Redesigning a minibinder for a SET domain methyltransferase

The target is a SET domain-containing protein-lysine N-methyltransferase from Robiginitomaculaceae.

Target sequence: MRVRQNDFYKQSATKFVRRKAMHNPFITDNPHVEVRQTEKGRGVFALKDIPAGQLIAEFVGNIYESDLATQLPTKMVNHALQISPTQYMYAENRLAEIINHSCDPNCGINSLTKVVSIKCIRSGEEITWDYAMTEMSDWKLGNCLCGAQRCRGIVGSFLDLPENIKREYLAKGIVSDWIRKELLLSF

Starting minibinder: KKHSSKQIAFYIQHILVKGEPASKKQLEILADNRKAAIKQLKFFSKYKRYRKLAEKILKYLEENQ

Structure prediction before any mutation:
Amino acid sequence: MRVRQNDFYKQSATKFVRRKAMHNPFITDNPHVEVRQTEKGRGVFALKDIPAGQLIAEFVGNIYESDLATQLPTKMVNHALQISPTQYMYAENRLAEIINHSCDPNCGINSLTKVVSIKCIRSGEEITWDYAMTEMSDWKLGNCLCGAQRCRGIVGSFLDLPENIKREYLAKGIVSDWIRKELLLSF
Amino acid sequence: KKHSSKQIAFYIQHILVKGEPASKKQLEILADNRKAAIKQLKFFSKYKRYRKLAEKILKYLEENQ
């Protein structure tokens, strides 16, 4: 995905460089963040200090039964968000889809699909969430490049998290609701 | 036909959550993607809710190589 349409400055002058804020056409337009190009691809960054508890972005899309995963395009399934043990959501949500993983994130998942800040995020910081907050199976997205001191080295699932991290995320209420429910049924 | 690891993971998790014996078609799809299927089934067999069905499917895949 390209950085926000037309990388850009908000300028009224005749300067050669203009910035145009990306607009998320699905659910959330968040004027406090922007998409930027980084060495590891695109990322979402804070334009101002953001207090904890703020909605940053929301995933939206069509919902598919997961037994259809072998009948749908690989790209579609690979980019899908798991929203239950038997369902996934696929969308072209530009803002939420662009938010990168961190093993030490500043956002978490509320409900099934909402990316919310879990601590104060300073202007200029990258918005991140832990992809394990919505994944429960043992597929790996790849090696992790988040750079955090507690980096796990791999972007993986909730069940693969260290026990202390699982407890932290559950106590904070920042994993997808379906994972919390499934854990109660599995123990 | 070969599928991505994520496609197979979603497919297997659906089977295990439903808890019904895998159909012949489901077993054929898993056999065509044996490496990814075995990895995922071994992962879920560590959990009590899924263990019995996951181990049954694993045994089938081993016996029908």

Every structure and outcome here is a computer prediction, and none was measured in a lab.

The first candidate was S4A+K6E. The binder's Ser4 hydrogen-bonded to the target's Asn78. Lys6, in the binder's first helix, bonded to the target's backbone at Asn78 and Ala80, lay against Trp139 and formed a salt bridge with Glu135. Should this pair be adopted, the model predicted, the target would be held far more weakly. No reliable bound arrangement emerged. Alanine lacks serine's hydroxyl, and glutamate brings negative charge to a site suited to a positive one, so either could have contributed. The starting sequence remained the working design.

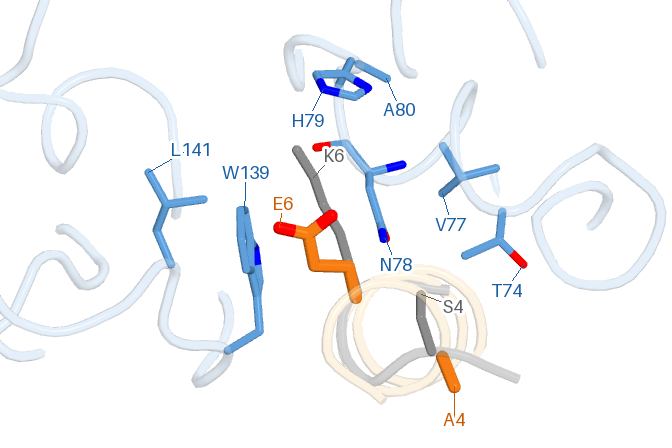
S4A+K6E laid onto the starting pose near the target's Asn78, Ala80 and Trp139, with old side chains gray, new ones orange and target residues blue. These views use one predicted model apiece and draw its polar contacts as dashes; only those that persist from model to model count as bonds in the text.

Next came Q13H+Q40E. The binder's Gln13 hydrogen-bonded to the target's Gln82, while Gln40, in the third helix, rested on the target's Asp138 and bonded to its backbone. Per the model, the combination probably impaired recognition, and it was dropped. Both bonds survived, and His13 added contact with the target's Pro85 and Trp178. Placing Glu40 beside an aspartate may have been costly, though the pair could not establish that.

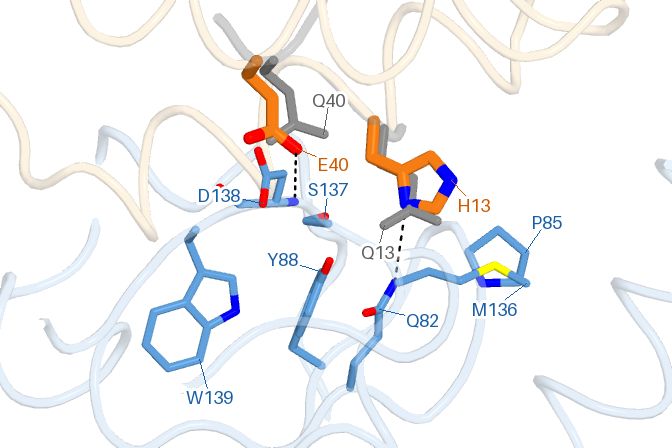
Q13H+Q40E with the target's Gln82, Pro85, Ser137 and Asp138.

H14K changed a first-helix histidine that hydrogen-bonded to the target's Ser66 and nestled against Asp67 and Thr86. With this mutation, predicted affinity fell sharply, and it was discarded. The model could no longer place the binder with confidence. Lysine might seem a natural partner for the nearby aspartate, but a long, flexible chain presumably could not reproduce the fit of a compact ring.

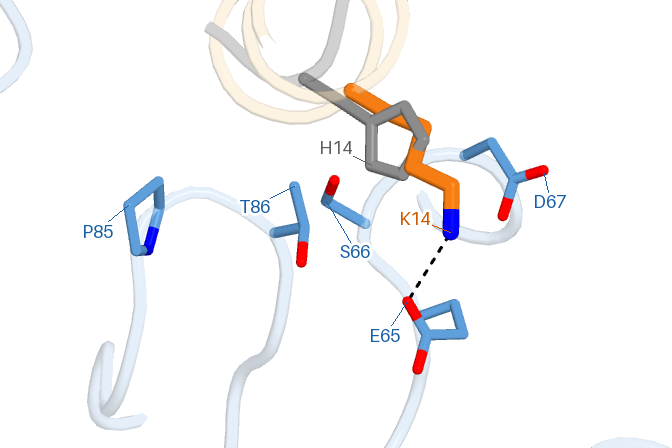
H14K with the target's Glu65, Ser66, Asp67 and Thr86.

In V17K+Y47R, the binder's Val17 had touched the target's Pro85 and Thr86, and Tyr47, in the loop after the third helix, had leaned on the target's Leu159. This variant was predicted to be less able to bind and was set aside. Lys17 kept the valine's partners and added a salt bridge to the target's Glu182, while Arg47 left Leu159 for Ser186. The new charge pairing may not have repaid the lost hydrophobic packing.

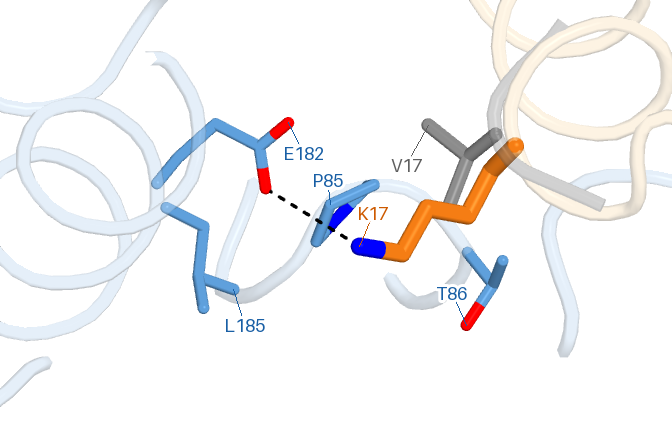
V17K with the target's Pro85, Thr86 and Glu182.

Q13H+V17A altered neighboring turns of the first helix, where Gln13 bonded to the target's Gln82 and Val17 met its Pro85 and Thr86. Should both be made, the prediction ran, recognition would improve, and this became the working design. His13 retained the bond and laid its ring against the target's Pro85 and Trp178, while Ala17 only grazed its former partners. The binder's His14 now bonded to the target's Glu65. The ring's extra packing, perhaps eased by a smaller neighbor, could explain the gain, but neither mutation was tested alone.

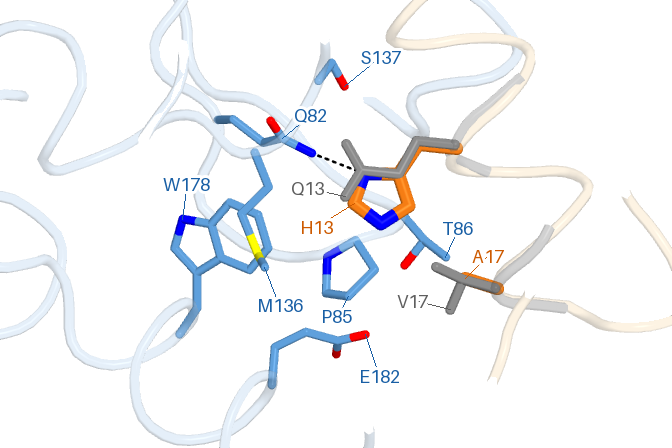
Q13H+V17A with the target's Gln82, Pro85, Thr86 and Trp178.

K6L replaced the lysine that lay along the target's Val77, Asn78 and Trp139, bonded to its backbone and paired with Glu135. The model expected a weaker hold on the target, so Lys6 stayed. Leucine preserved the packing but lost the hydrogen bonds and salt bridge. Lysine apparently did two jobs here, and leucine could imitate its greasy stem but not its charged tip.

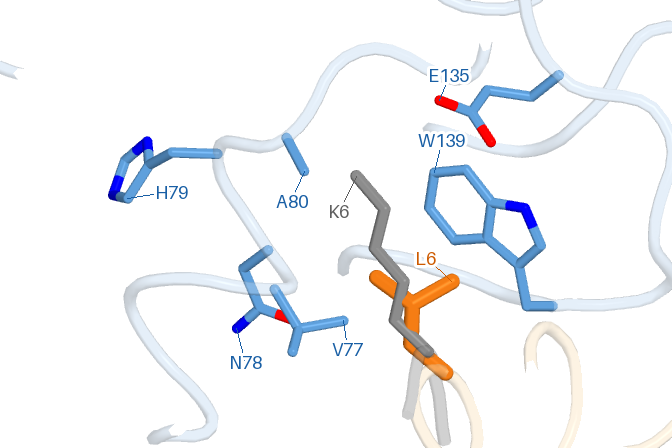
K6L with the target's Val77, Asn78, Ala80, Glu135 and Trp139.

H3Q+K39E changed His3, which rested on the target's Thr70 just ahead of the first helix, and Lys39, which sat near the like charge of the target's Lys140. Per the model, recognition probably remained intact, and the working design was unchanged. Gln3 added a bond to the Thr70 backbone, and Glu39 found no lasting partner. Elsewhere, the binder's Lys6 lost its salt bridge. Gains and losses may have canceled, or these contacts may have mattered little.

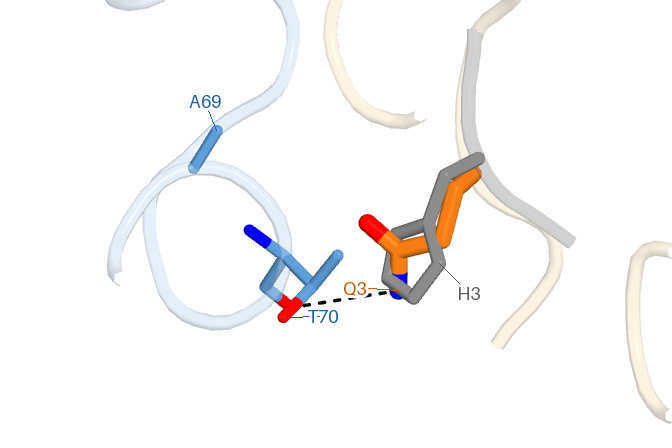
H3Q with the target's Ala69 and Thr70.

Y47L+R49I came next. In the working design, Tyr47 lay against the target's Leu159 and Phe187, and Arg49, in the fourth helix, formed a salt bridge with the target's Glu182 and touched Ser186. Predicted affinity stayed about where it was, and neither mutation was kept. Leu47 contacted the target's Leu159 and Ser186, Ile49 settled on Leu185, and the binder's His13 picked up a bond to Glu182. These new contacts may have offset the missing salt bridge.

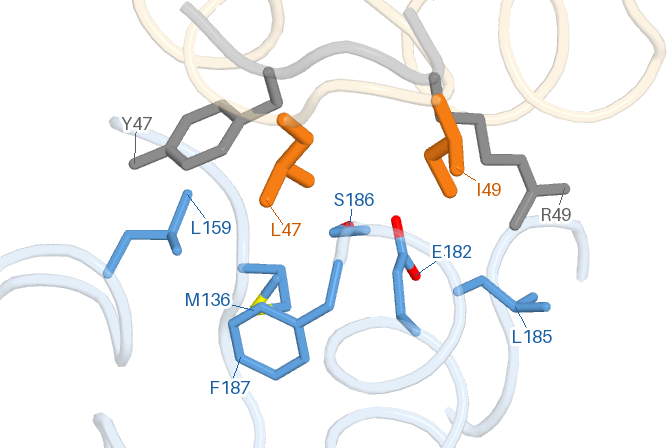
Y47L+R49I with the target's Leu159, Glu182, Leu185 and Ser186.

F43Q swapped out a third-helix phenylalanine that covered the target's Ser137, Asp138 and Leu159. The variant was predicted to be about as able to bind, and it was not adopted. Glutamine still reached Asp138 and Leu159, suggesting that this spot did not require an aromatic ring.

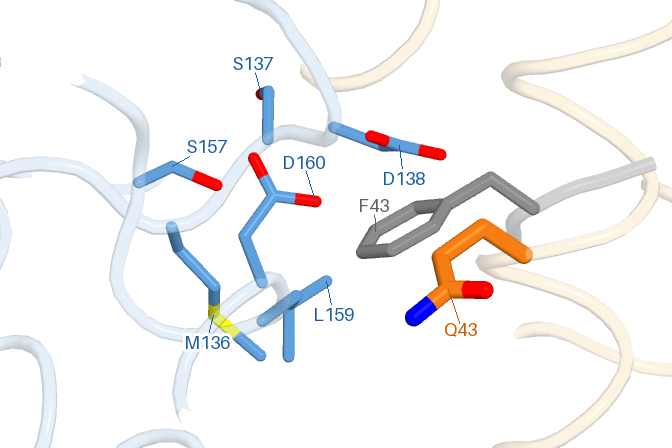
F43Q with the target's Ser137, Asp138 and Leu159.

Y47F+Y50E changed both the tyrosine lying on the target's Leu159 and Phe187 and the fourth-helix tyrosine that hydrogen-bonded to its Glu182. Should these mutations be made, the model indicated, recognition would deteriorate badly, so the candidate was dropped. Phe47 broadened its contacts to the target's Met136 and Ser186, but Glu50 put a negative charge beside Glu182. Trading a hydrogen bond for repulsion looked the likelier cause.

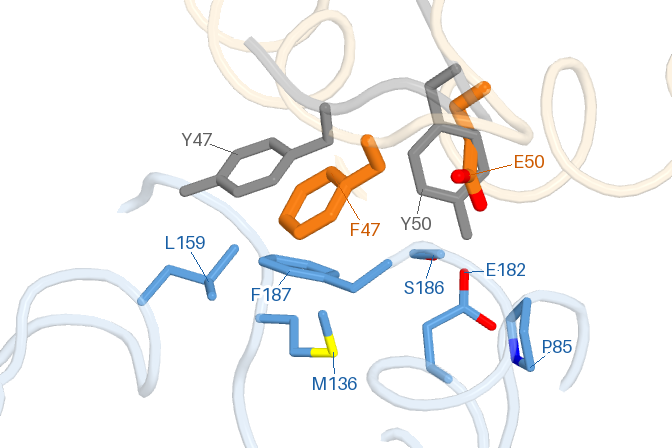
Y47F+Y50E with the target's Met136, Leu159, Glu182 and Phe187.

H3F+F43W enlarged His3, beside the target's Thr70, and Phe43, over its Ser137, Asp138 and Leu159. The target was expected to be held about equally tightly, and the working design stood. Both new rings kept the old contacts, and Trp43 added a hydrogen bond to the target's Met136 backbone. There seemed to be room for bulk at these positions, with little reward for it.

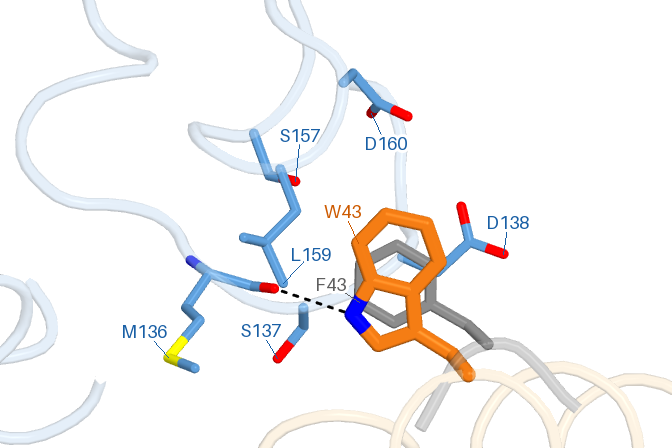
F43W with the target's Met136, Ser137, Asp138 and Leu159.

F43L revisited the phenylalanine over the target's Ser137, Asp138 and Leu159. Per the model, it probably left recognition much as before, and Phe43 stayed. Like glutamine, leucine gave up Ser137 and held on to the other partners. Reaching Asp138 and Leu159, as every residue tried here did, may have been enough.

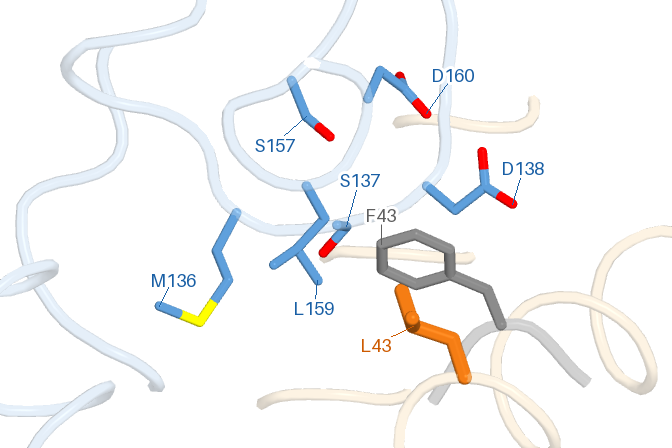
F43L with the target's Ser137, Asp138 and Leu159.

R49I was then tried alone, replacing the arginine that paired with the target's Glu182 and touched Ser186. With this mutation, computed affinity fell, and it was not carried forward. Ile49 met the target's Leu185 and Ser186 but could form no salt bridge, and the binder's Tyr47 lost touch with Phe187. Since Y47L+R49I had been neutral, leucine at position 47 had probably compensated for a real cost of losing the arginine.

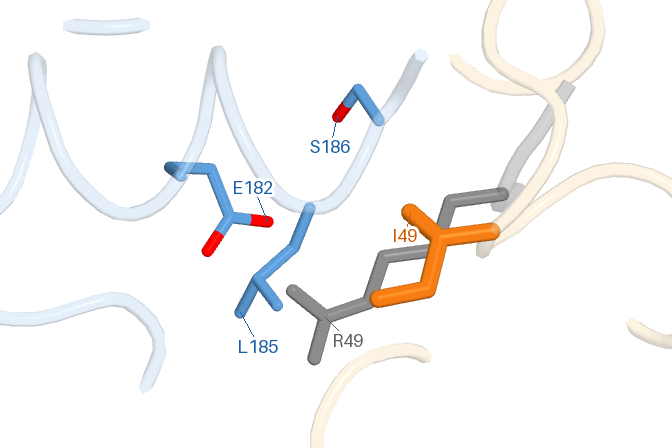
R49I with the target's Glu182, Leu185 and Ser186.

Y50F removed the hydroxyl through which the binder's Tyr50 bonded to the target's Glu182. The variant was predicted to be less able to bind, so the tyrosine remained. Phe50 only brushed the target's Glu182 and Ser186. Together with the earlier glutamate substitution, this suggested that the position needed a hydrogen bond donor.

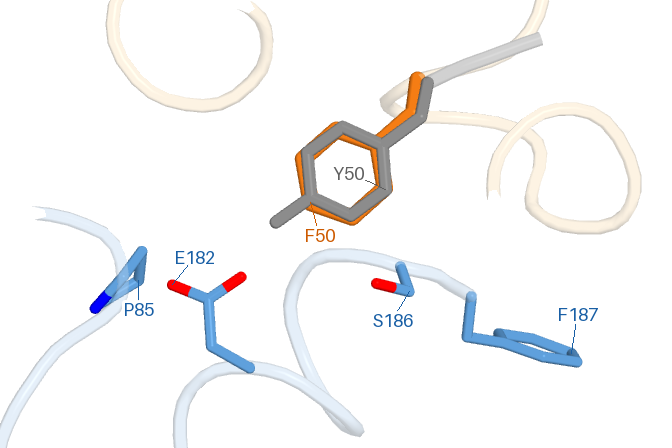
Y50F with the target's Glu182 and Ser186.

Q40E, now on its own, changed the glutamine that sat against the target's Ser137 and Asp138 and bonded to the latter's backbone. Should it be made, recognition was expected to worsen, and it was rejected. Glu40 kept the bond but slipped off Ser137, while the binder's Lys39 gained a salt bridge to Asp138. The contacts alone did not explain the decline. Repulsion between Glu40 and Asp138 was plausible and would also fit the Q13H+Q40E result.

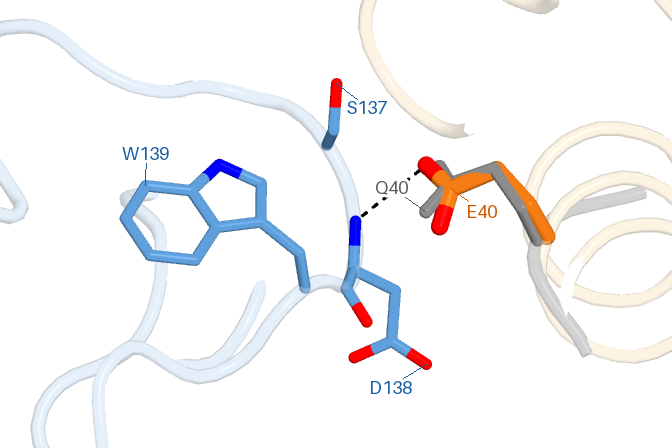
Q40E with the target's Ser137, Asp138 and Trp139.

Y47F by itself took the hydroxyl off the loop tyrosine lying on the target's Leu159 and Phe187. The model predicted a tighter hold on the target, and the mutation joined the working design. Phe47 kept those partners and also reached Met136, Glu182 and Ser186. Nearby, the binder's Lys48 gained contact with the target's Ser186, and Arg49 with Leu185. Unlike Tyr50, Tyr47 had made no hydrogen bond to the target, so shedding its hydroxyl probably let the ring settle into a largely hydrophobic patch. The result also pointed to Y50E as the problem in Y47F+Y50E.

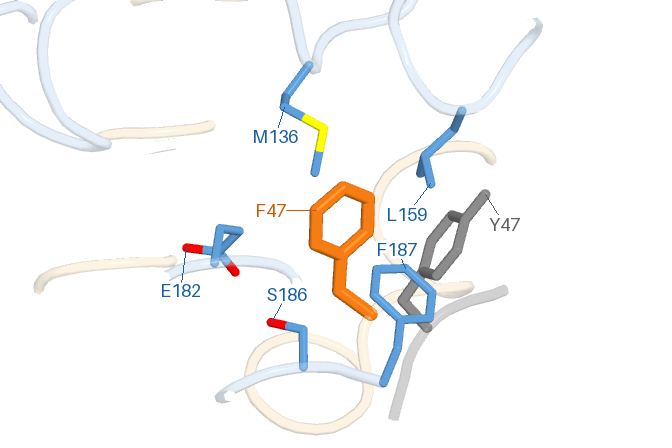
Y47F with the target's Met136, Leu159, Glu182, Ser186 and Phe187.

S4T+H14N changed Ser4, which bonded to the target's Asn78, and His14, which bonded to its Glu65 and sat against Ser66, Asp67 and Thr86. Per the model, the pair probably impaired recognition, and it was left out. Thr4 made only glancing contact, and the binder's Gln7 lost its grip on the target's Thr74. Asn14 kept the histidine's packing partners but bonded to Ser66 and the Thr86 backbone instead of Glu65. Disruption at the start of the helix or loss of the ring could each have been responsible.

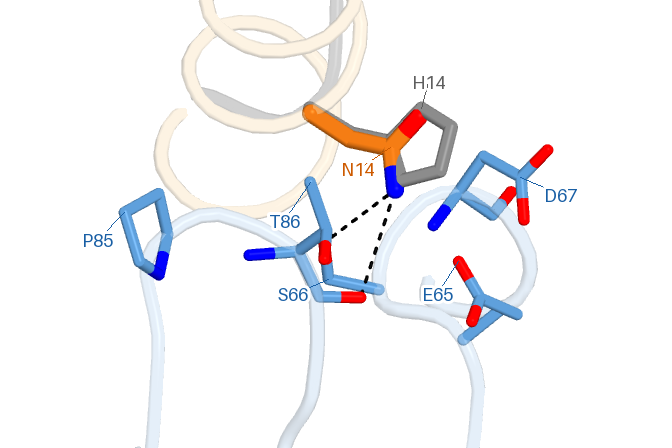
H14N with the target's Glu65, Ser66, Asp67 and Thr86.

The best design overall carried Q13H+V17A+Y47F. It was predicted to bind far better than the starting sequence, with a confidently modeled interface.

Final sequence: KKHSSKQIAFYIHHILAKGEPASKKQLEILADNRKAAIKQLKFFSKFKRYRKLAEKILKYLEENQ

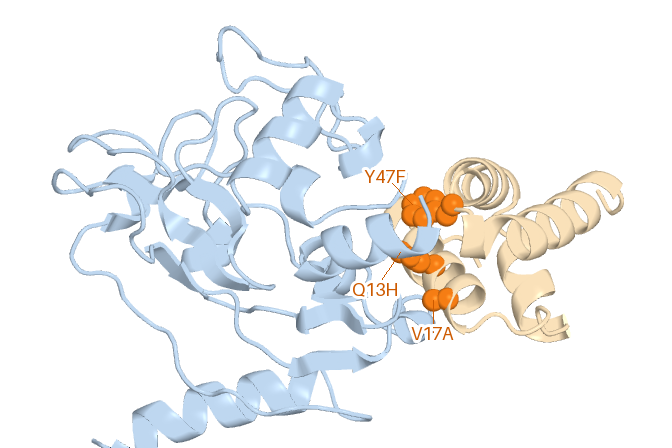
The final complex, with the target pale blue, the binder pale orange and the side chains from Q13H+V17A+Y47F as orange spheres.

The predictions favored a first helix with lysine at position 6, reaching the target's backbone and Glu135, and histidine at 14, beside its Glu65 and Ser66. Histidine at 13, against the target's Gln82, Pro85 and Trp178, was favored together with alanine at 17. The binder's Ser4 was changed only in pairs, both unfavorable, so it looked safest left alone. Its Gln7, Phe10 and Tyr11 made much of the remaining contact along this helix but were never varied.

Farther along the binder, the predictions favored neutral glutamine at 40 beside the target's Asp138, a hydrophobic side chain at 47, with phenylalanine the best tried, and arginine at 49 and tyrosine at 50 to engage the target's Glu182. Binder positions 3 and 43 appeared tolerant. The predictions argued against acids at 40 and 50, and probably at 6, against lysine at 14, and against stripping the polar tips from Lys6 or Tyr50.